The starting design is a 64-residue helical minibinder that rests its first and third helices against the transcriptional regulator PerR from Moorellaceae.

Target sequence: MPAGTVLDLGKFQESERRLTPQRQAVLKAFLELSQEHPTAEAIYQAARRHCPTVGIATVYRSLDLFVQMGLIQKVPSLNGTARYETQKVPHNHFVCLKCGRIYEFDKRPVVDKNIEKEGFEVISSSTVCFGYCPACRQ

Starting design: MSPARDEIIAMLEILIRKLGPYGGNKNKSKVEDVIKIAKSMSYEEILDFLIDLIDLFMEIVKRR

In silico complex, binder last:
Amino acid sequence: MPAGTVLDLGKFQESERRLTPQRQAVLKAFLELSQEHPTAEAIYQAARRHCPTVGIATVYRSLDLFVQMGLIQKVPSLNGTARYETQKVPHNHFVCLKCGRIYEFDKRPVVDKNIEKEGFEVISSSTVCFGYCPACRQ
Amino acid sequence: MSPARDEIIAMLEILIRKLGPYGGNKNKSKVEDVIKIAKSMSYEEILDFLIDLIDLFMEIVKRR
């Protein structure tokens, strides 16, 4: 247990809203798969190894909770099936129309300056491009 | 450092910054100190730490 630094965040308390063993299993499964942009189904299969009683509905609800908390985000895909990744600072995605691979690039997307001029605070942004990756162009 | 550890560290930073509104900007050094400590912890320890912070965040949001 880290000494001293966590004490500034308040007391740890048991709560009716604490992560259940099923939701913890979903988190662990996501972390094991995070580099692969996993689907909810992939996360569900992996979560069963941590909590055999986990249901698919709980997986979706847990992922939605983590999205609402800003810990993960949905990634676009060709067939509309949601894939998930850890919440990241602004970045670009490229989706290959042939192979379906998702590529990430570090450059910040351009954010419309009018958003900030109108008083909005931009926490994150992303850009999605569709086309053909180098392997699929050849 | 493994990619899964990097993901946990990123989530910890997000949660610590969200929990800091009652501490404001003057808590920047505390966030960096906590992250530094987390980077020295074992995988199981940082995962437990993350779970504890998620629980804390959920409890605080419930009160608001």

The binder's first helix lies along target F30, L31 and L71, with polar contacts around Q35 and T86. Its third helix covers target L19, L27, L65 and M69 and reaches R18. All structures and changes in binding described here come from computation, not experiment. Substitutions always name binder residues, and the working design begins as the starting sequence.

The first candidate combines I14T and F49M. Binder I14 touches target L71 and Q87, while F49 has no lasting partner. Predicted binding is essentially unchanged, and the working design stays. The threonine loses Q87 but keeps L71, suggesting some tolerance for a smaller side chain.

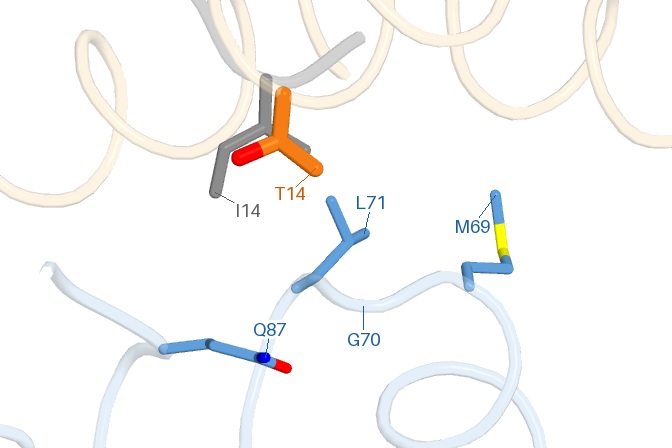
I14T beside target L71 and Q87, with the old side chain gray, the new one orange and target residues blue. Only one of the repeated predictions is pictured each time, with dashes for its possible hydrogen bonds; the text counts only contacts that most of the models share.

Next come L19W, F49D and L53F, all at positions without steady target contact. The modelled interaction gets weaker. The new aspartate and phenylalanine reach target V6 and L9, but the binder moves, and its D55 loses a salt bridge to target R18. The added contacts may not repay the displacement.

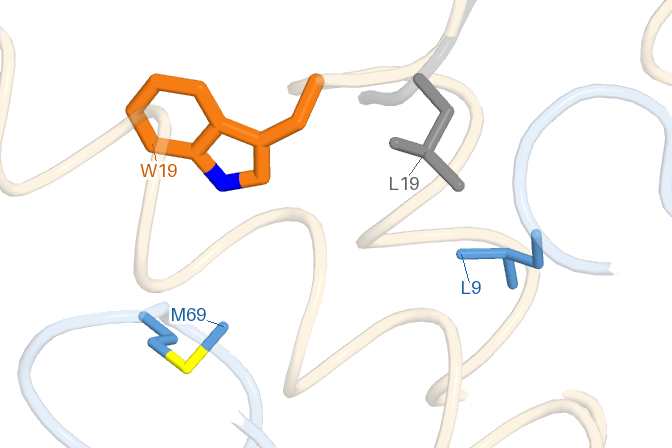
L19W with target L9 and M69.

L19P, I37L and I51V follow; of the original residues, only I51 steadily touches the target, at Q24. Predicted affinity decreases. Valine still meets Q24, but the bridge to target R18 disappears. Proline lacks the backbone hydrogen a helix needs, so it is a plausible, unproven culprit.

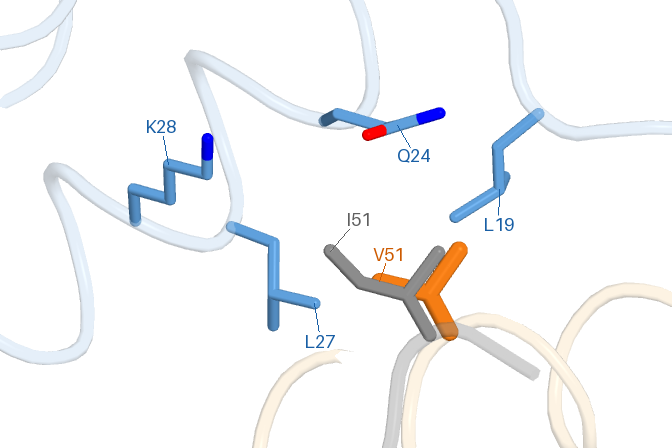
I51V near target L19, Q24 and L27.

D55L is paired with L56M. Binder D55 forms the salt bridge to target R18 and a hydrogen bond to the backbone of target L19, whereas L56 has no regular partner. The pair is predicted to diminish binding sharply. Leucine lies against target R17 and R18 but can make neither polar interaction, which probably explains much of the loss.

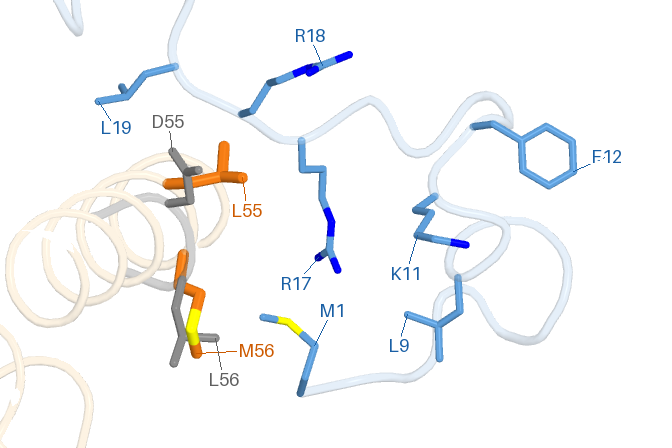
D55L and L56M with target F12, R17, R18 and L19.

Another candidate carries L15F and L53M. Binder L15 rests on target L71, and L53 makes no stable contact. The modelled interface deteriorates. Phenylalanine adds target M69 and methionine finds target L7, yet the binder slides and its E7 no longer presses against target T86. The ring may be too bulky here.

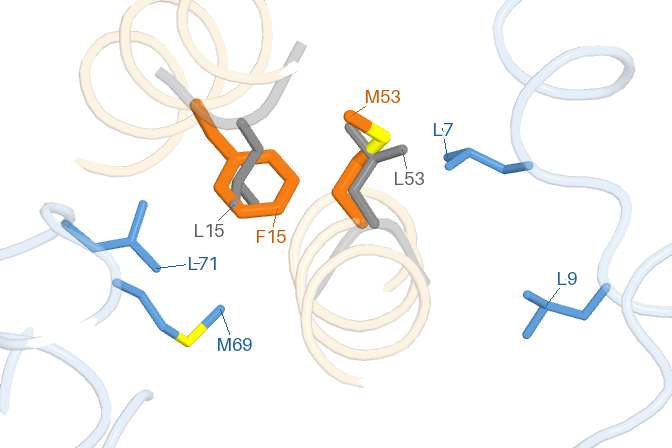
L15F and L53M with target L7, M69 and L71.

Y22L, I51D and I54M arrive together. Binder Y22 grazes target D8, I51 meets target Q24, and I54 sits among target L19, M69 and L71. Predicted binding is weaker. In a shifted arrangement, the aspartate bonds with target T20, R23 and Q24, while methionine meets R23, F66 and M69. Binder D55 leaves target R18. Stripping water from the new charge may cost more than its bonds return.

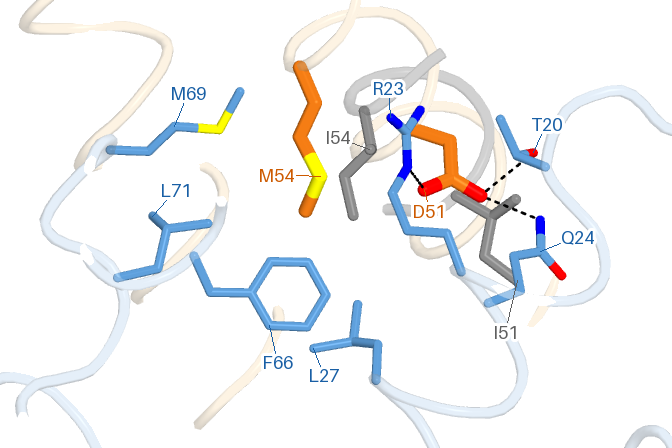
I54M and I51D with target T20, R23, Q24, F66 and M69.

Y22W, I54Y and F57L alter two of the same positions, plus binder F57, which leans on target M69. The modelled interaction gets weaker. Tyrosine reaches target F66 and hydrogen-bonds to the backbone of R17, while leucine meets target L7 instead of M69. The binder moves and loses contact between its L50 and target L27, perhaps to accommodate the rigid tyrosine.

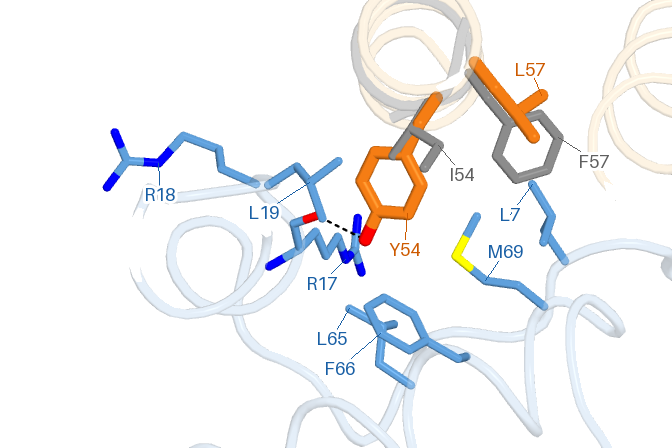
I54Y and F57L near target L7, R17, F66 and M69, with the old binder laid onto the new pose.

The next substitutions are V34A, L47G and E59Q. Binder V34 has no steady partner, L47 touches target K28, and E59 brushes target Q13. Predicted affinity holds roughly level, so nothing is adopted. Glycine gives up K28, and the binder resettles, trading its bridge to target R18 for one between its D52 and target R17. Leucine at 47 apparently contributes little that cannot be offset.

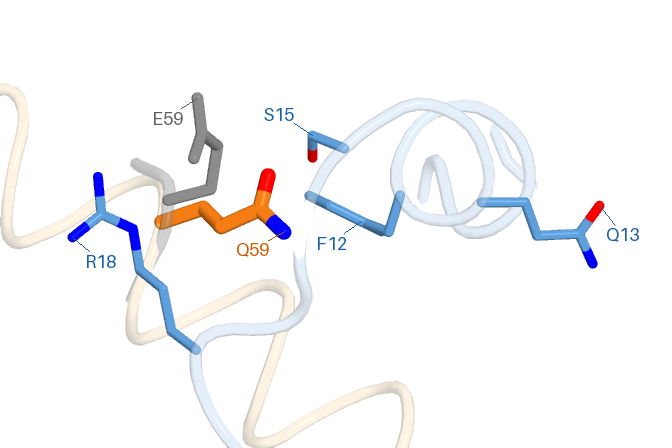
E59Q near target F12, Q13, S15 and R18.

M11D, I37D and L47R introduce charges. Binder M11 nestles among target F30, L31 and L71; I37 lies off the interface, and L47 meets target K28. Predicted affinity decreases steeply, and the binder cannot be placed reliably. Aspartate in a hydrophobic patch is a likely cause, though arginine near K28 or damage to the binder's fold could contribute.

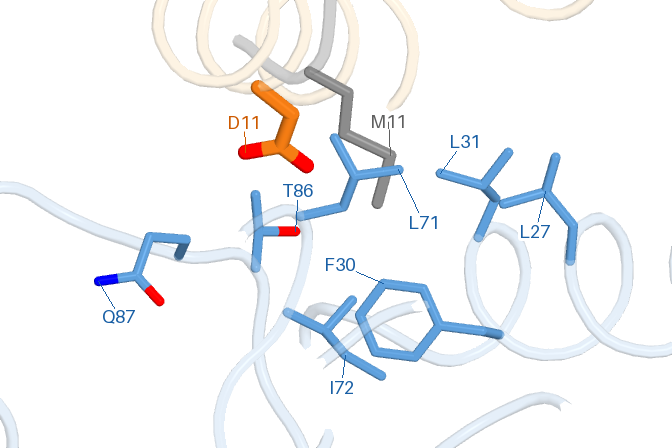
M11D near target F30, L31 and L71, with the variant laid onto the earlier design's pose.

L56R and F57W change neighbors, the first without a regular partner and the second against target M69. The modelled interface is about as good as before, and the working design stands. Arginine reaches target F12 and tryptophan keeps M69, while the bridge to target R18 is lost as the binder shifts. These effects may cancel.

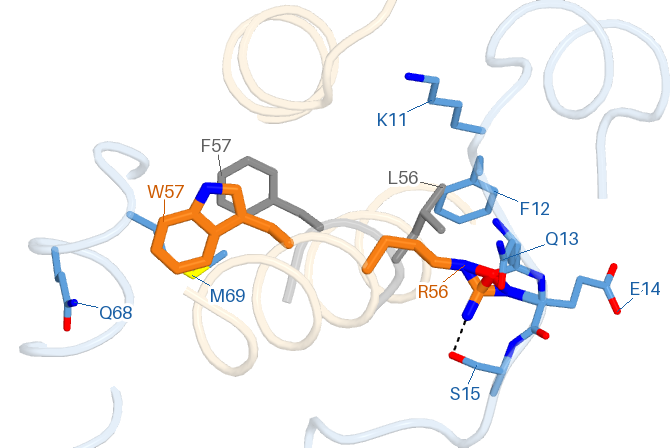
L56R and F57W with target F12 and M69.

L50M and M58F replace residues touching target L27 and target L19 and L65, respectively. Predicted binding is much weaker, with no trustworthy placement to inspect. Both substitutions stay hydrophobic, so shape is the likelier problem, although neither can be blamed alone.

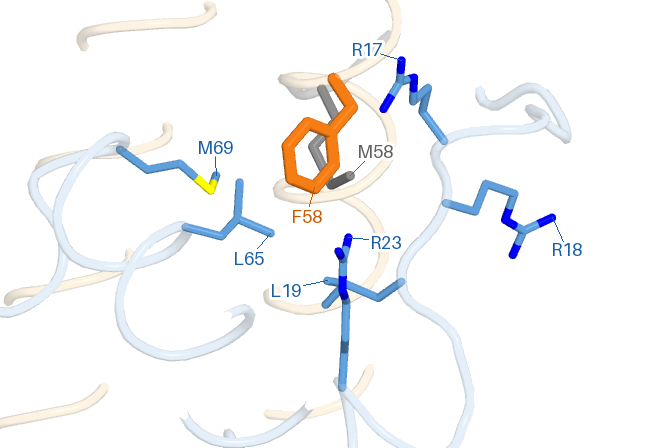
M58F near target L19, L65 and M69, with the variant laid onto the earlier design's pose.

E7T, L19I and I54M come next. Binder E7 touches target S34 and hydrogen-bonds to Q35 and T86; binder L19 has no steady contact, and I54 lies among target L19, M69 and L71. The set is predicted to boost binding and becomes the working design. Threonine meets target L31 and T86 and hydrogen-bonds to S34. Methionine keeps isoleucine's partners and adds target L27 and F66, plausibly because its flexible chain reaches farther. The binder shifts and gives up the bridge to R18, so that particular pairing is dispensable. I54M also appeared in a weaker candidate, and credit belongs to the set.

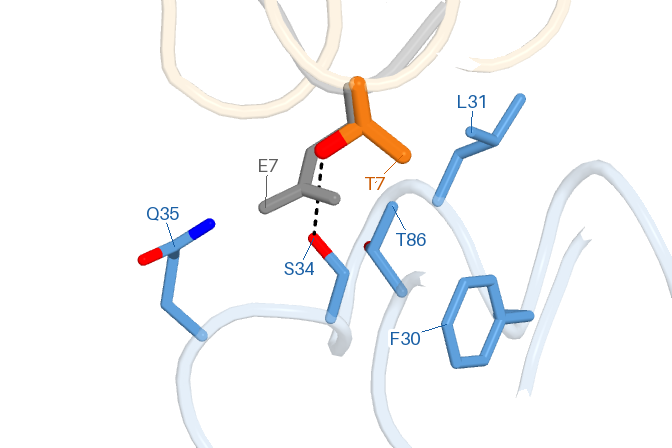
E7T with target L31, S34, Q35 and T86.

On this new background, L47W and F57W replace residues touching target K28 and M69, respectively. The modelled interaction gets stronger, and both are carried into the working design. W47 spreads across target Q24, L27, K28 and L31, while W57 simply keeps M69. Binder M41 and F49 gain target P2, though T7 loses its hydrogen bond and L50 loses target L27. The broad ring at 47 looks like the main contributor, but it is never tested alone.

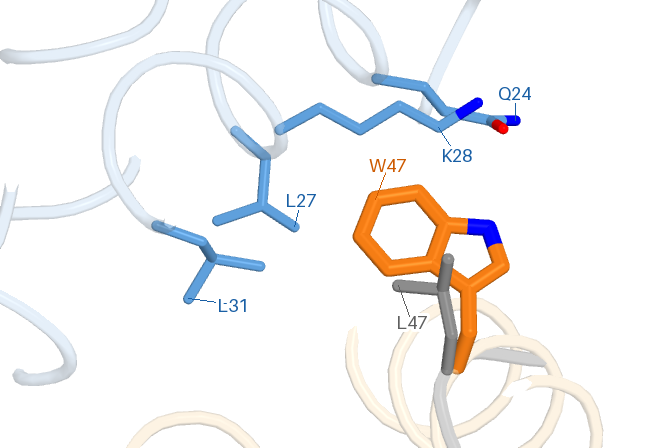
L47W with target Q24, L27, K28 and L31, with the old binder laid onto the new pose.

M11F and M58E change both methionines that the starting interface relied on. Binder M11 now touches target L27, F30, L31 and L71, and M58 touches target R18, L19, L65 and M69. The modelled interface deteriorates. Phenylalanine keeps only L71 and picks up target T86; glutamate bridges to target R23 but retains only L65. Lost hydrophobic contact probably outweighs the new charge pair.

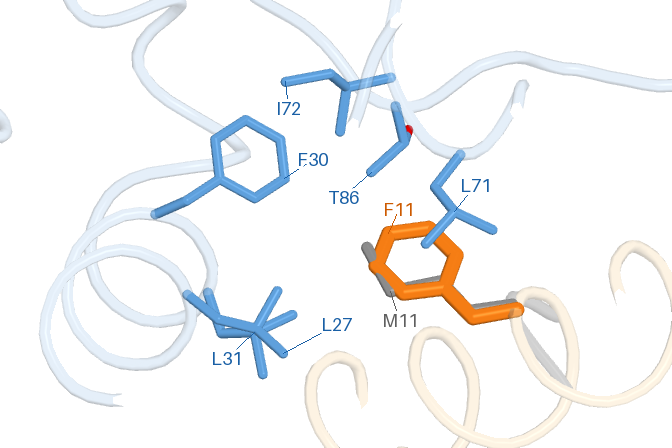
M11F near target L27, F30, L31 and L71, with the old binder laid onto the new pose.

D52E and L53I are conservative substitutions. In the working design, D52 touches target M1 and forms a salt bridge with target R17, while L53 skims target L7. Predicted affinity decreases. Glutamate holds neither partner, isoleucine only grazes target L9, and binder D55 also loses its bridge to R17. Side-chain length seems to matter here as well as charge.

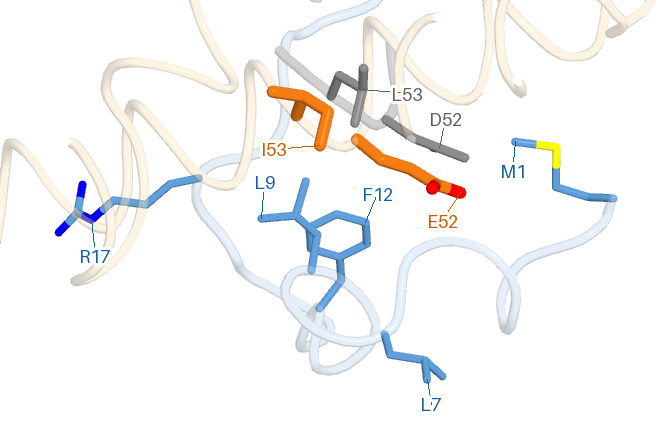
D52E and L53I with target M1, L7, L9 and R17.

A4E accompanies I51L. Binder A4 brushes target L31, and I51 now contacts target R17, L19 and Q24. Predicted binding stays about the same, and neither is kept. Leucine retains only Q24, but glutamate settles against L31 and binder T7 regains its hydrogen bond to target S34, possibly compensating.

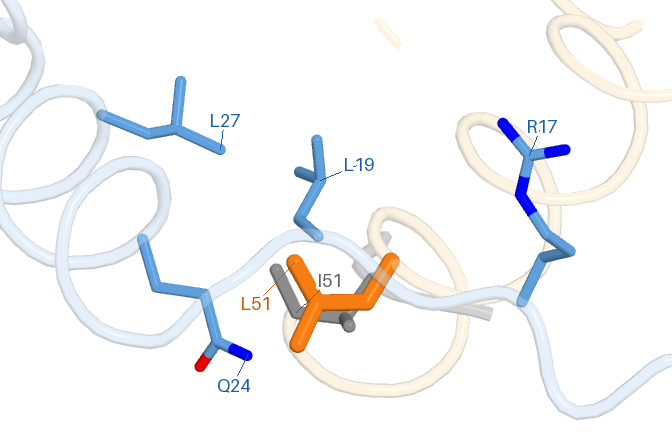
I51L with target R17, L19 and Q24.

I51L is then tried with K62R, replacing a lysine near the like-charged target R18. The modelled interaction hardly changes, leaving the working design in place. Leucine again keeps only target Q24, and arginine preserves the potential repulsion. Together, these two candidates suggest that position 51 tolerates leucine.

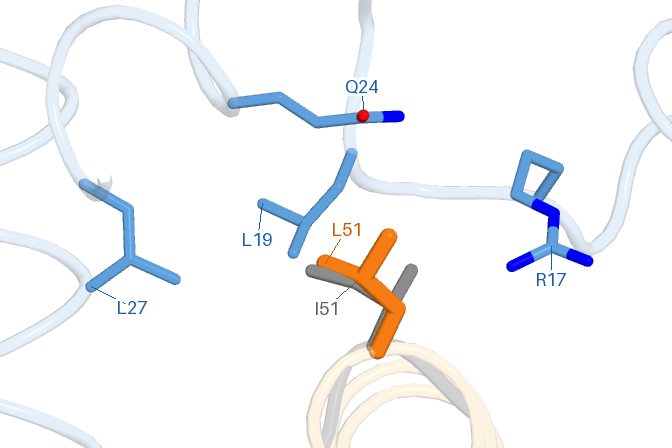
I51L alongside target R17, L19, Q24 and L27.

I8L is combined with M58E. Binder I8 touches target L31, and M58 covers the patch around target L19, L65 and M69. Predicted binding is weaker. Leucine keeps L31, but glutamate abandons the patch for target R23, and binder D52 and D55 lose their bridges to target R17. Since both M58E candidates decline, that substitution is the stronger suspect.

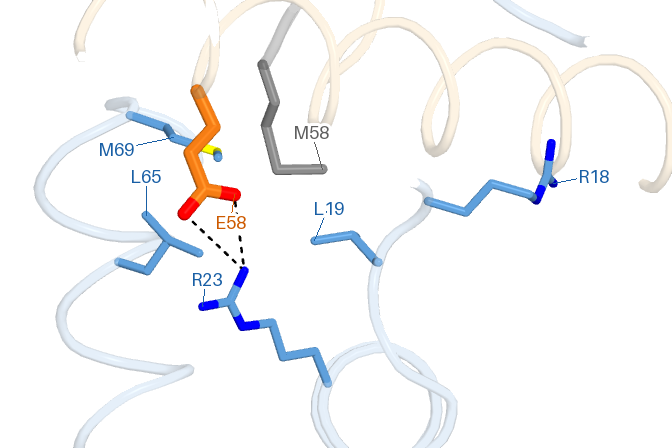
M58E with target L19, R23, L65 and M69.

L15Y, K18E and R63L replace a residue resting on target L71 and two that skim target M69 and F12, respectively. They are predicted to diminish binding greatly. Tyrosine keeps L71, glutamate has no steady partner, and leucine finds target L65. The binder moves, pulling its M11 off target L27 and F30. As with L15F, a ring at 15 may unseat the first helix, though the other substitutions could share responsibility.

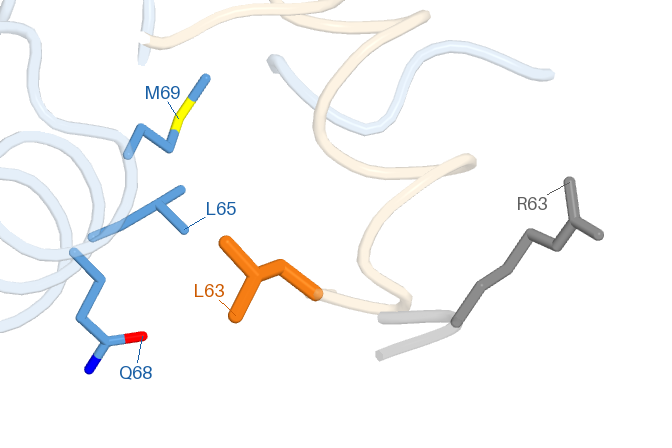
R63L near target L65, Q68 and M69, with the old binder laid onto the new pose.

The best design overall carries E7T, L19I, L47W, I54M and F57W. Its predicted binding is much stronger than that of the starting design, and its interface is modelled with confidence.

Final design: MSPARDTIIAMLEILIRKIGPYGGNKNKSKVEDVIKIAKSMSYEEIWDFLIDLMDLWMEIVKRR

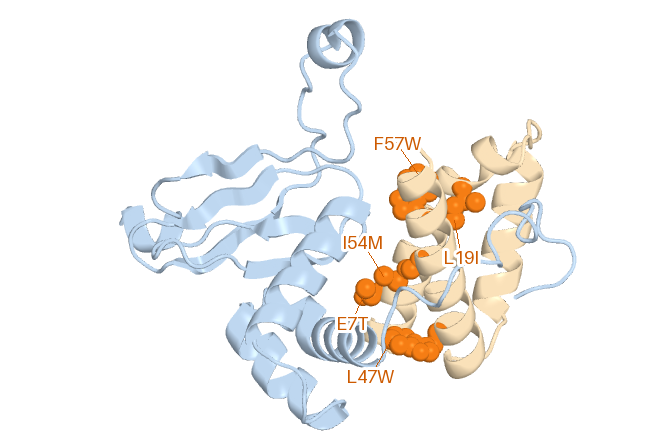
The final complex, with the target pale blue, the binder pale orange and side chains that differ from the start as orange spheres.

For this target, the predictions favor close hydrophobic coverage by flexible side chains: methionine at binder 11 against target L27, F30, L31 and L71, at 54 against target L19, L27, F66, M69 and L71, and at 58 against target L19, L65 and M69. They favor tryptophan at 47, spanning target Q24 to L31, with a small polar residue at 7, leucine at 15, isoleucine or leucine at 51 and an aromatic at 57. Along the charged edge, they favor aspartates at binder 52 and 55 facing target R17, with binder E59 pairing with target R18.

The predictions argue against charges at binder 11 and 58, rings at 11, 15, 54 and 58, proline within a helix, lengthening D52 and making D55 hydrophobic. Because every candidate changes several residues, these preferences remain inferences. They do suggest that a new contact is worth little if it dislodges the hydrophobic center of the interface.